User: The target is a HicB family antitoxin from a type II toxin-antitoxin system of Oscillospiraceae, and the binder is a 68-residue minibinder.

Target sequence: MIYSYPGCFFQRPDGKYCVVFSDLNNLAAFGSSFDQALANAVNLLAGYIYNLIMKKERIPEPSDIQTLRPYVGDGYSRAFFQTVNVDVDEYAKYYYNSKTEATVTLPRWLEEYARREQIDISAVIQAYLTERYNKQHTVG

Starting binder: RKVLMFVASPSLPPGTLARVEIDLDTGEITVRRTRLADVPKARPDRKGEELPPDVAAEAAEDAREALA

Predicted starting complex, target first:
């Protein structure tokens, strides 16, 4: 799912590049170039939207970029607005790719059955939890 | 009037942001660590608040340094 928000891009006096999302509580990312700042901003935006989705909170409506007051503040350079697009599903896979461990307790006969059948218990749990999550968040 | 800003940085742990609060009337700046999951949802009637140019840039830089 694609989400789009206007970002304010500018360069700090110290030469660092920044992107700010005024629609999203002024979430800000920076980098050593506009390309790097954008890459960091996309990850930040994806993470923020993903957390709202997980909490079932309302996704803020993006401002029309033309209604934002483009400004070049004193001390800022190269300031401009540009729409930032993010595929939250794609970046959720990238952003939350790290794995964690959980301890499960099974009746012995069930653990032995899974072991004998070479069943990957982690994969089974992940598949079931993912399906259950999707049903709860897509009812209708 | 106050403006909030939430700054990501490579020098912060994943999911950690710097919360910068700027009082536009006094120029006071408060900086503290926060988590991405704890960022308040944007209010529809207050979105698009204009950033103070100089103060926002300095606050973001100072916030990153202070949290490193």
């Amino acid at each position: 799912m694609i989400y789009s928000y206007p970002g304010c891009f500018f360069q700090r006096p110290d030469g660092k590049y920044c992107v700010v999302f005024s629609d999203l509580n002024n979430l800000a990312a920076f980098g050593s170039s506009f390309d790097q700042a954008l890459a960091n901003a996309v990850n930040l935006l994806a993470g923020y939207i993903y957390n709202l989705i997980m909490k079932k909170e309302r996704i803020p409506e993006p401002s029309d970029i033309q209604t934002l007051r483009p400004y070049v503040g004193d001390g800022y350079s190269r300031a401009f607005f540009q729409t930032v697009n993010v595929d939250v599903d794609e970046y959720a896979k990238y952003y939350y790719n790290s794995k964690t461990e959980a301890t499960v307790t099974l009746p012995r006969w069930l653990e032995e059955y899974a072991r004998r059948e070479q069943i990957d218990i982690s994969a089974v749990i992940q598949a079931y939890l993912t399906e259950r999550y999707n049903k709860q968040h897509t009812v209708g | 009037r106050k403006v909030l800003m939430f700054v990501a940085s490579p020098s912060l742990p994943p999911g950690t942001l710097a919360r910068v609060e700027i009082d536009l009337d006094t120029g006071e700046i408060t900086v503290r660590r926060t988590r991405l999951a704890d960022v308040p949802k944007a209010r529809p009637d207050r979105k698009g608040e204009e950033l103070p140019p100089d103060v926002a840039a300095e606050a973001a830089e100072d916030a990153r340094e202070a949290l490193a």

What does the site look like?

Advisor: It spans a target sheet carrying Arg12, Lys16 and Asn26 through Phe30, a helix bearing Leu44 and Tyr48, and surrounding loops. Every structure here is modeled, and each verdict on binding is a prediction from a computed interface score, not a measurement.

User: What does p.Phe6Val do in the binder's first strand?

Advisor: It ranks worse than the start. Phe6 rests against target Asn25 and Leu27 and pairs its backbone with Asn26 and Ala28. Valine yields no reliable pose, perhaps because it is too short to replace the ring's packing.

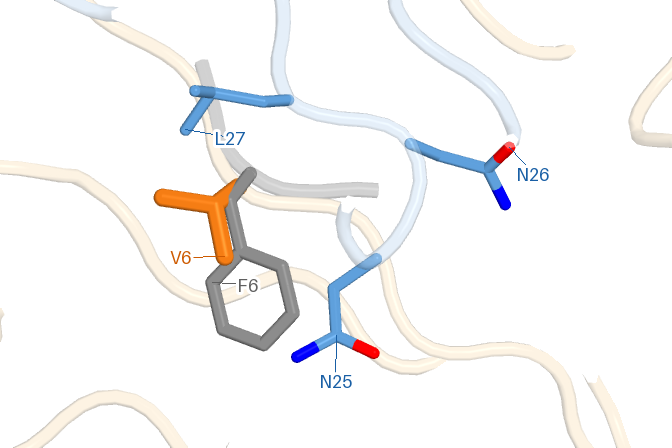
The p.Phe6Val mutation near target Asn25, Asn26 and Leu27, with the old side chain gray, the new one orange and target residues blue. These views use one predicted model apiece and draw its polar contacts as dashes; the text goes by what most predictions agree on, which may be fewer bonds.

User: And p.Leu4Thr/p.Ala8Lys, in the same strand?

Advisor: This candidate also scores below the start. Leu4 hydrogen-bonds through its backbone to target Asn26, while Ala8 pairs with target Ala28 and touches Leu44. The new pose is uncertain. Lysine may fit poorly beside that leucine, but the mutations are not separated.

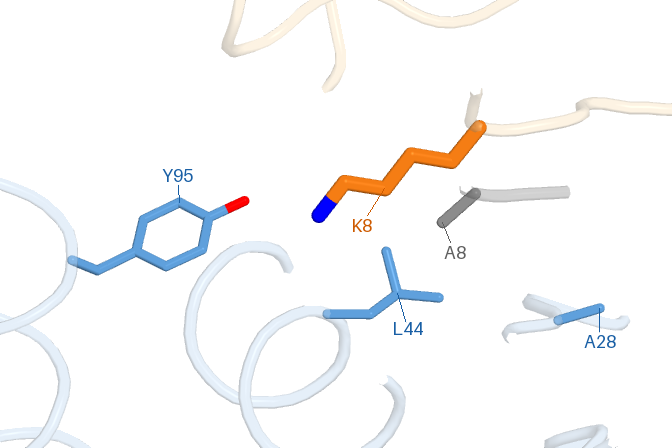
The p.Ala8Lys mutation, overlaid on the earlier pose, with target Ala28, Leu44 and Tyr95.

User: How does p.Glu50Pro/p.Arg64Glu fare?

Advisor: It is a predicted gain and becomes the running best. In the binder's helix, Arg64 faces the like charges of target Arg12 and Lys16; glutamate forms salt bridges with both, despite nearby Asp14. In the loop, Glu50 has no stable contact, whereas proline nestles against target Leu68, Tyr71 and Phe81. Either could help.

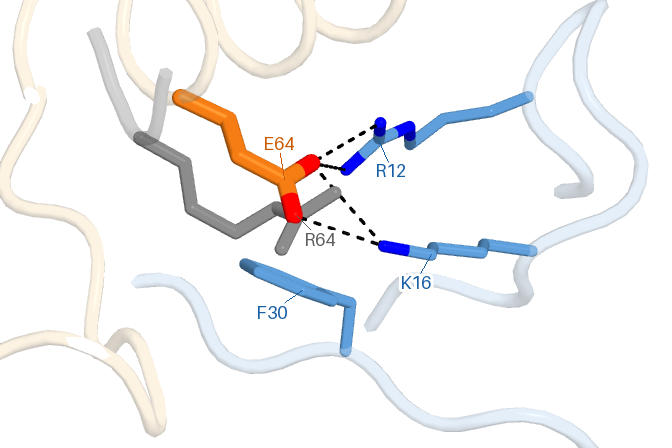
The p.Arg64Glu mutation with target Arg12, Lys16 and Phe30.

User: What about p.Phe6Tyr/p.Ala37Glu?

Advisor: The pair is inferior to the running best by the score. Tyrosine keeps phenylalanine's contacts, and loop position 37 keeps its backbone bond to target Lys55. Binder Val39 loses target Leu27 while Pro53 gains Tyr71, which does not clearly explain the loss.

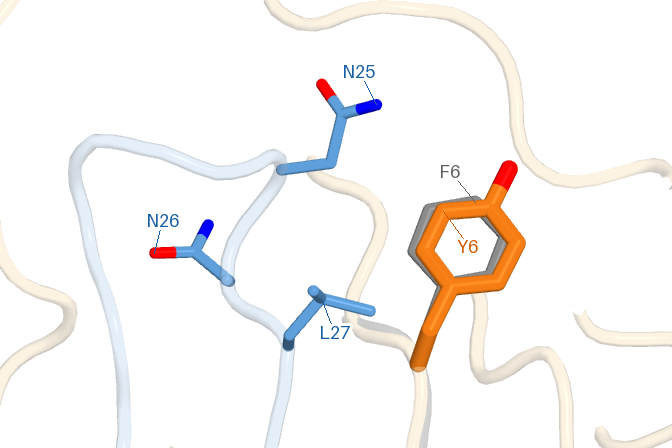
The p.Phe6Tyr mutation with target Asn25, Asn26 and Leu27.

User: What happens with p.Ala8Val/p.Pro52Glu?

Advisor: It ranks far worse, with no dependable pose. Branched valine may crowd the strand pairing at target Ala28, and glutamate replaces a loop proline that leans on target Tyr76.

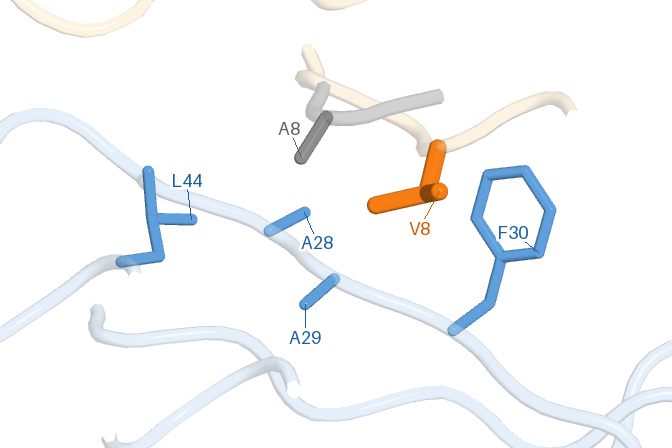
The p.Ala8Val mutation, overlaid on the earlier pose, with target Ala28, Phe30 and Leu44.

User: And p.Ala8Gln/p.Lys41Arg?

Advisor: This is a large predicted loss, and the binder cannot be placed reliably. Arginine retains the charge that loop residue Lys41 uses to pair with target Glu57, so suspicion falls on another enlargement of Ala8, though without proof.

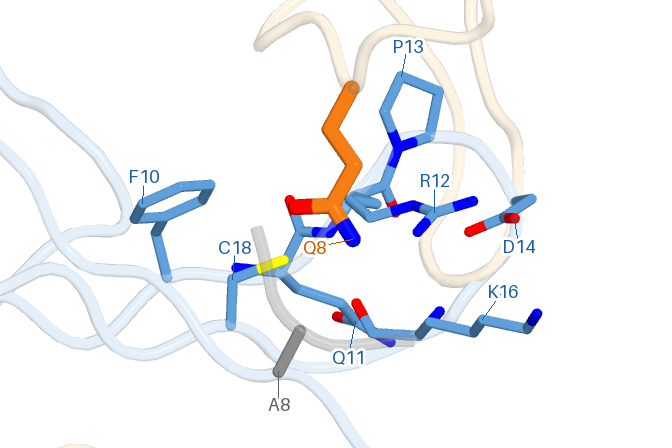
The p.Ala8Gln mutation, overlaid on the earlier pose, with target Phe10, Arg12 and Cys18.

User: What does p.Ala8Gly do alone?

Advisor: It is predicted to improve binding and is carried forward. Glycine keeps the backbone pairing with target Ala28, although positions 8 and 17 both lose touch with target Leu44. Elsewhere, binder Pro52 picks up target Tyr71. Since every larger residue here comes with a loss, tight space is a reasonable inference.

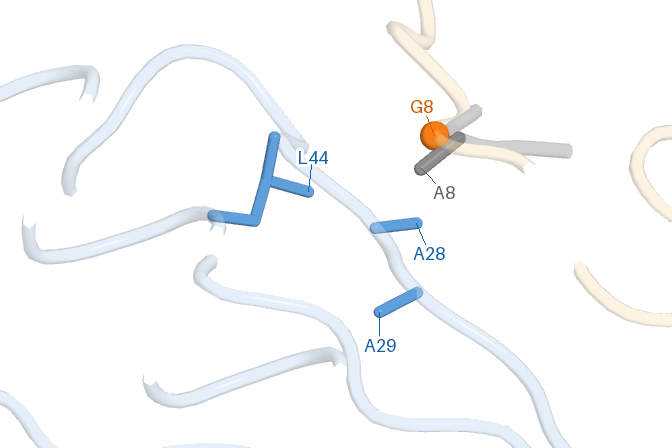
The p.Ala8Gly mutation with target Ala28, Ala29 and Leu44.

User: How about p.Val7Trp/p.Ala42His?

Advisor: It scores far below the running best. Strand residue Val7 sits against target Phe30, and loop residue Ala42 grazes target Asp23, Leu24 and Asn25. Either new ring might be too bulky, but no trustworthy pose emerges to tell.

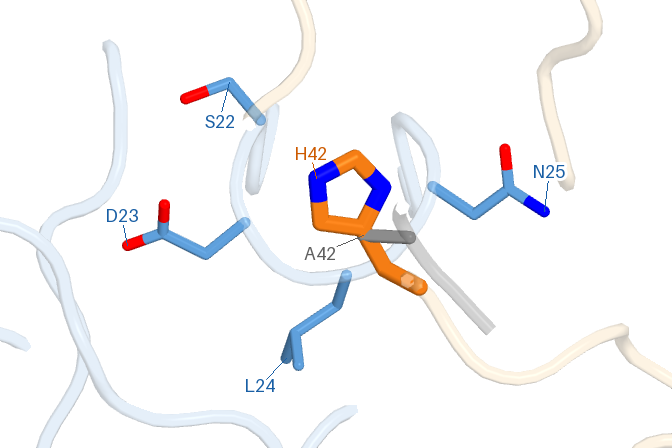
The p.Ala42His mutation with target Asp23, Leu24 and Asn25.

User: What comes of p.Lys41Pro/p.Asp54Ala?

Advisor: This candidate is superior by the score and takes over as the running best. Position 41 trades its salt bridge with target Glu57 for a backbone hydrogen bond to Asn25, and proline may stiffen the loop. Early in the helix, alanine keeps aspartate's contact with target Tyr76 and adds Asp74, where removing a negative charge could help.

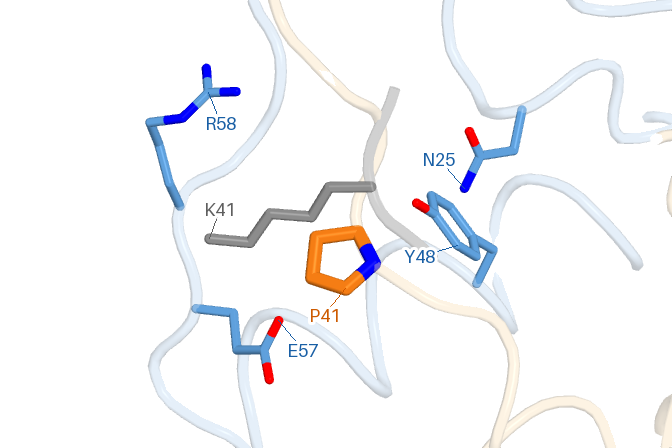
The p.Lys41Pro mutation with target Asn25, Tyr48 and Glu57.

User: And p.Leu51His/p.Glu64Leu?

Advisor: Together they are predicted to impair binding greatly. Loop position 51 leaves target Asn26 for Cys8, Leu68, Tyr76 and Phe81, and hydrogen-bonds to Ser22. Leu64, however, loses the salt bridges to target Arg12 and Lys16 and the packing on Phe30. That may be the cost, as may placing polar histidine among largely nonpolar neighbors.

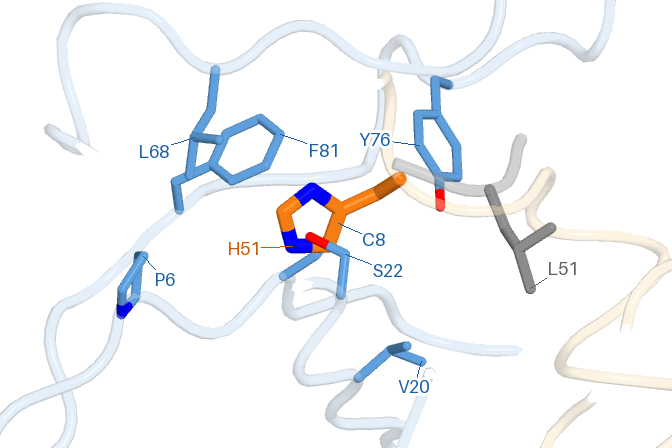
The p.Leu51His mutation with target Cys8, Ser22, Leu68, Tyr76 and Phe81.

User: What about p.Leu36Met/p.Pro53Val?

Advisor: It scores about level, so the running best stays. In the loop, methionine keeps leucine's contacts with target Gly47 and Tyr48 and adds Asn51. At the helix start, valine retains target Phe10, Tyr71 and Tyr76, swaps Ala79 for Val72, and gains a backbone bond to Tyr71. Both spots seem to tolerate another nonpolar residue.

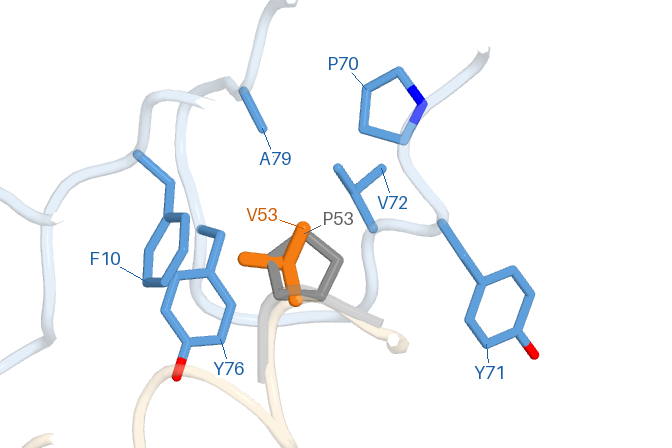
The p.Pro53Val mutation with target Phe10, Tyr71, Val72 and Tyr76.

User: How does p.Pro10Ala/p.Glu61Asp compare?

Advisor: It ranks worse. Loop residue Pro10 lies against target Phe30, whereas alanine only brushes Asn40. In the helix, aspartate replaces packing on target Arg12 with a salt bridge, still near the negative Asp14. Lost packing may outweigh the new charge pair.

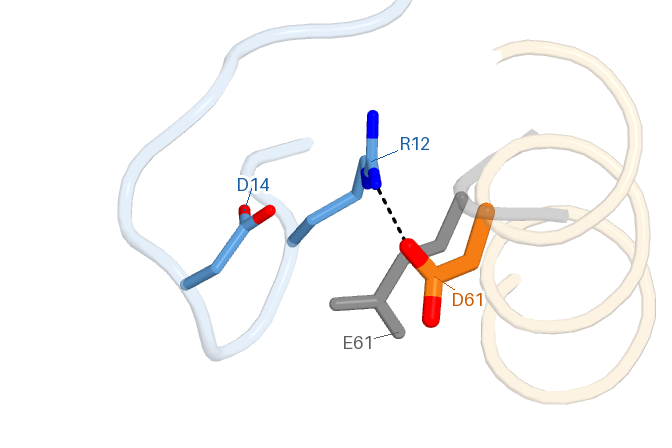
The p.Glu61Asp mutation with target Arg12 and Asp14.

User: And p.Arg35Glu/p.Ala60Ile?

Advisor: The result is a predicted gain, and both mutations join the running best. Helix residue Ala60 hardly reaches target Arg12 and Cys18, while isoleucine packs against Cys18, Ala28 and Phe30. Strand position 35 makes no lasting target contact either way. Filling that nonpolar patch is the likelier cause, though it is not isolated.

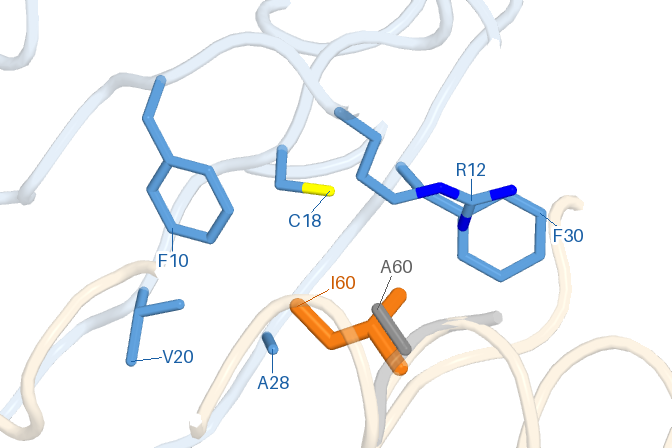
The p.Ala60Ile mutation with target Cys18, Ala28 and Phe30.

User: What does p.Leu4Thr do by itself?

Advisor: It ranks about the same and is not kept. The bond to target Asn26 uses the backbone and survives the swap. This points toward Lys8 as the cause of the earlier paired loss, although the background now differs.

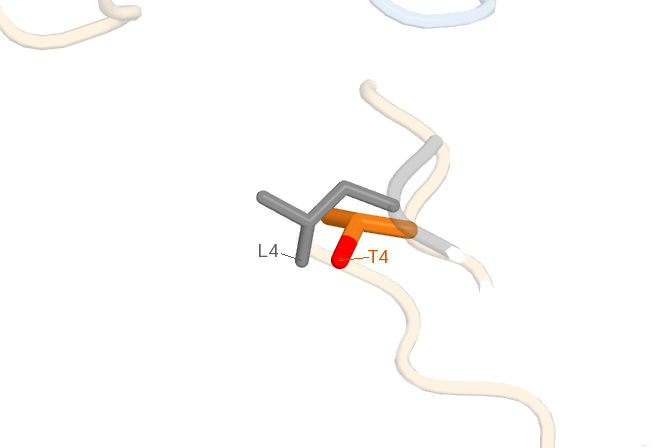
The p.Leu4Thr mutation, with no target residue close enough to draw.

User: And p.Leu4Thr/p.Arg46Gly?

Advisor: The score is essentially unchanged, as is the running best. Thr4 again holds target Asn26. Loop residue Arg46 has no persistent partner, and glycine merely skims target Asp23 and Ser63, so little seems at stake.

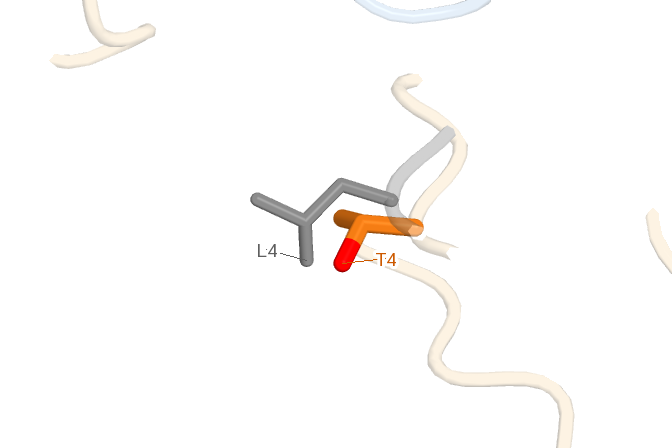
The p.Leu4Thr mutation in this pair, with no target residue within drawing range.

User: What about p.Pro40Val/p.Arg46Gly?

Advisor: It roughly ties with the running best and is not adopted. Valine loses Pro40's backbone bonds to target Asn25 and Tyr48, and binder Val39 and Ala42 also release Tyr48. Meanwhile, binder Gly46 and Ala42 bond to Asn25, and Lys47 forms a salt bridge with target Asp23. The loop appears to exchange one set of contacts for a comparable one.

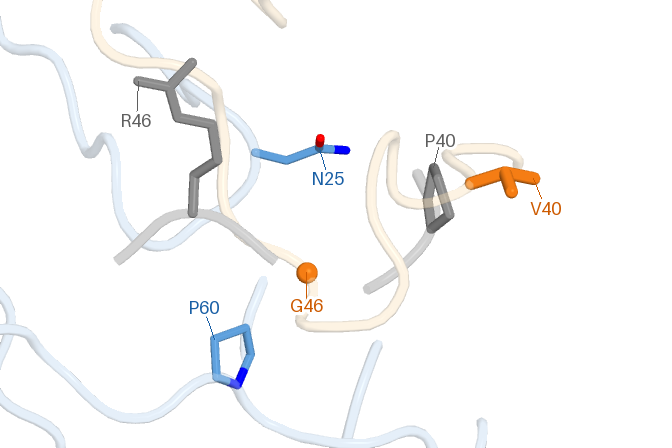
The p.Pro40Val/p.Arg46Gly mutations with target Asn25 and Pro60.

User: Which design is best overall?

Advisor: It is the one carrying p.Ala8Gly/p.Arg35Glu/p.Lys41Pro/p.Glu50Pro/p.Asp54Ala/p.Ala60Ile/p.Arg64Glu. It ranks far better than the start, and its modeled interface is confident.

Final binder: RKVLMFVGSPSLPPGTLARVEIDLDTGEITVRRTELADVPPARPDRKGEPLPPAVAAEAIEDAEEALA

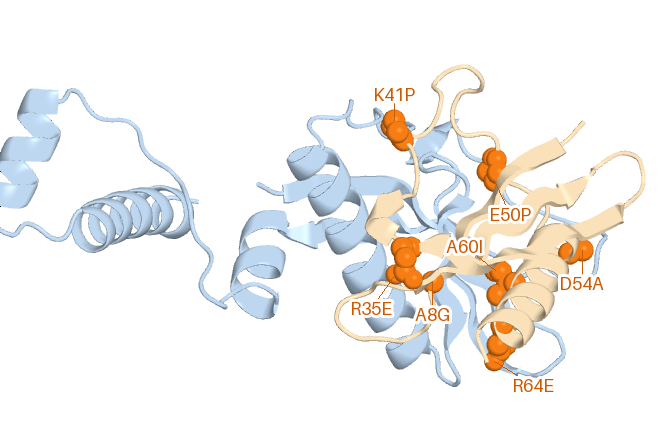
The final complex, with the target pale blue, the binder pale orange and side chains differing from the start as orange spheres.

User: So what does this target want from a binder?

Advisor: The predictions favor a strand whose backbone pairs with target Asn26 and Ala28, with phenylalanine at binder position 6 and glycine at 8. Along the binder's helix, they favor a sizable nonpolar residue at 60 against target Cys18, Ala28 and Phe30, glutamate at 64 facing Arg12 and Lys16, and proline or valine at 53 among the target's aromatic rings. Prolines at binder positions 41 and 50 and alanine at 54 belong to the predicted gains, although these, like the choices at 60 and 64, arrive only in pairs.

Binder positions 4, 36, 40 and 46 look tolerant of the substitutions tried. The predictions argue against valine at 6 and anything larger than alanine at 8. On evidence from paired mutations, they also discourage bulky rings at 7 and 42 and giving up the negative charge at 64.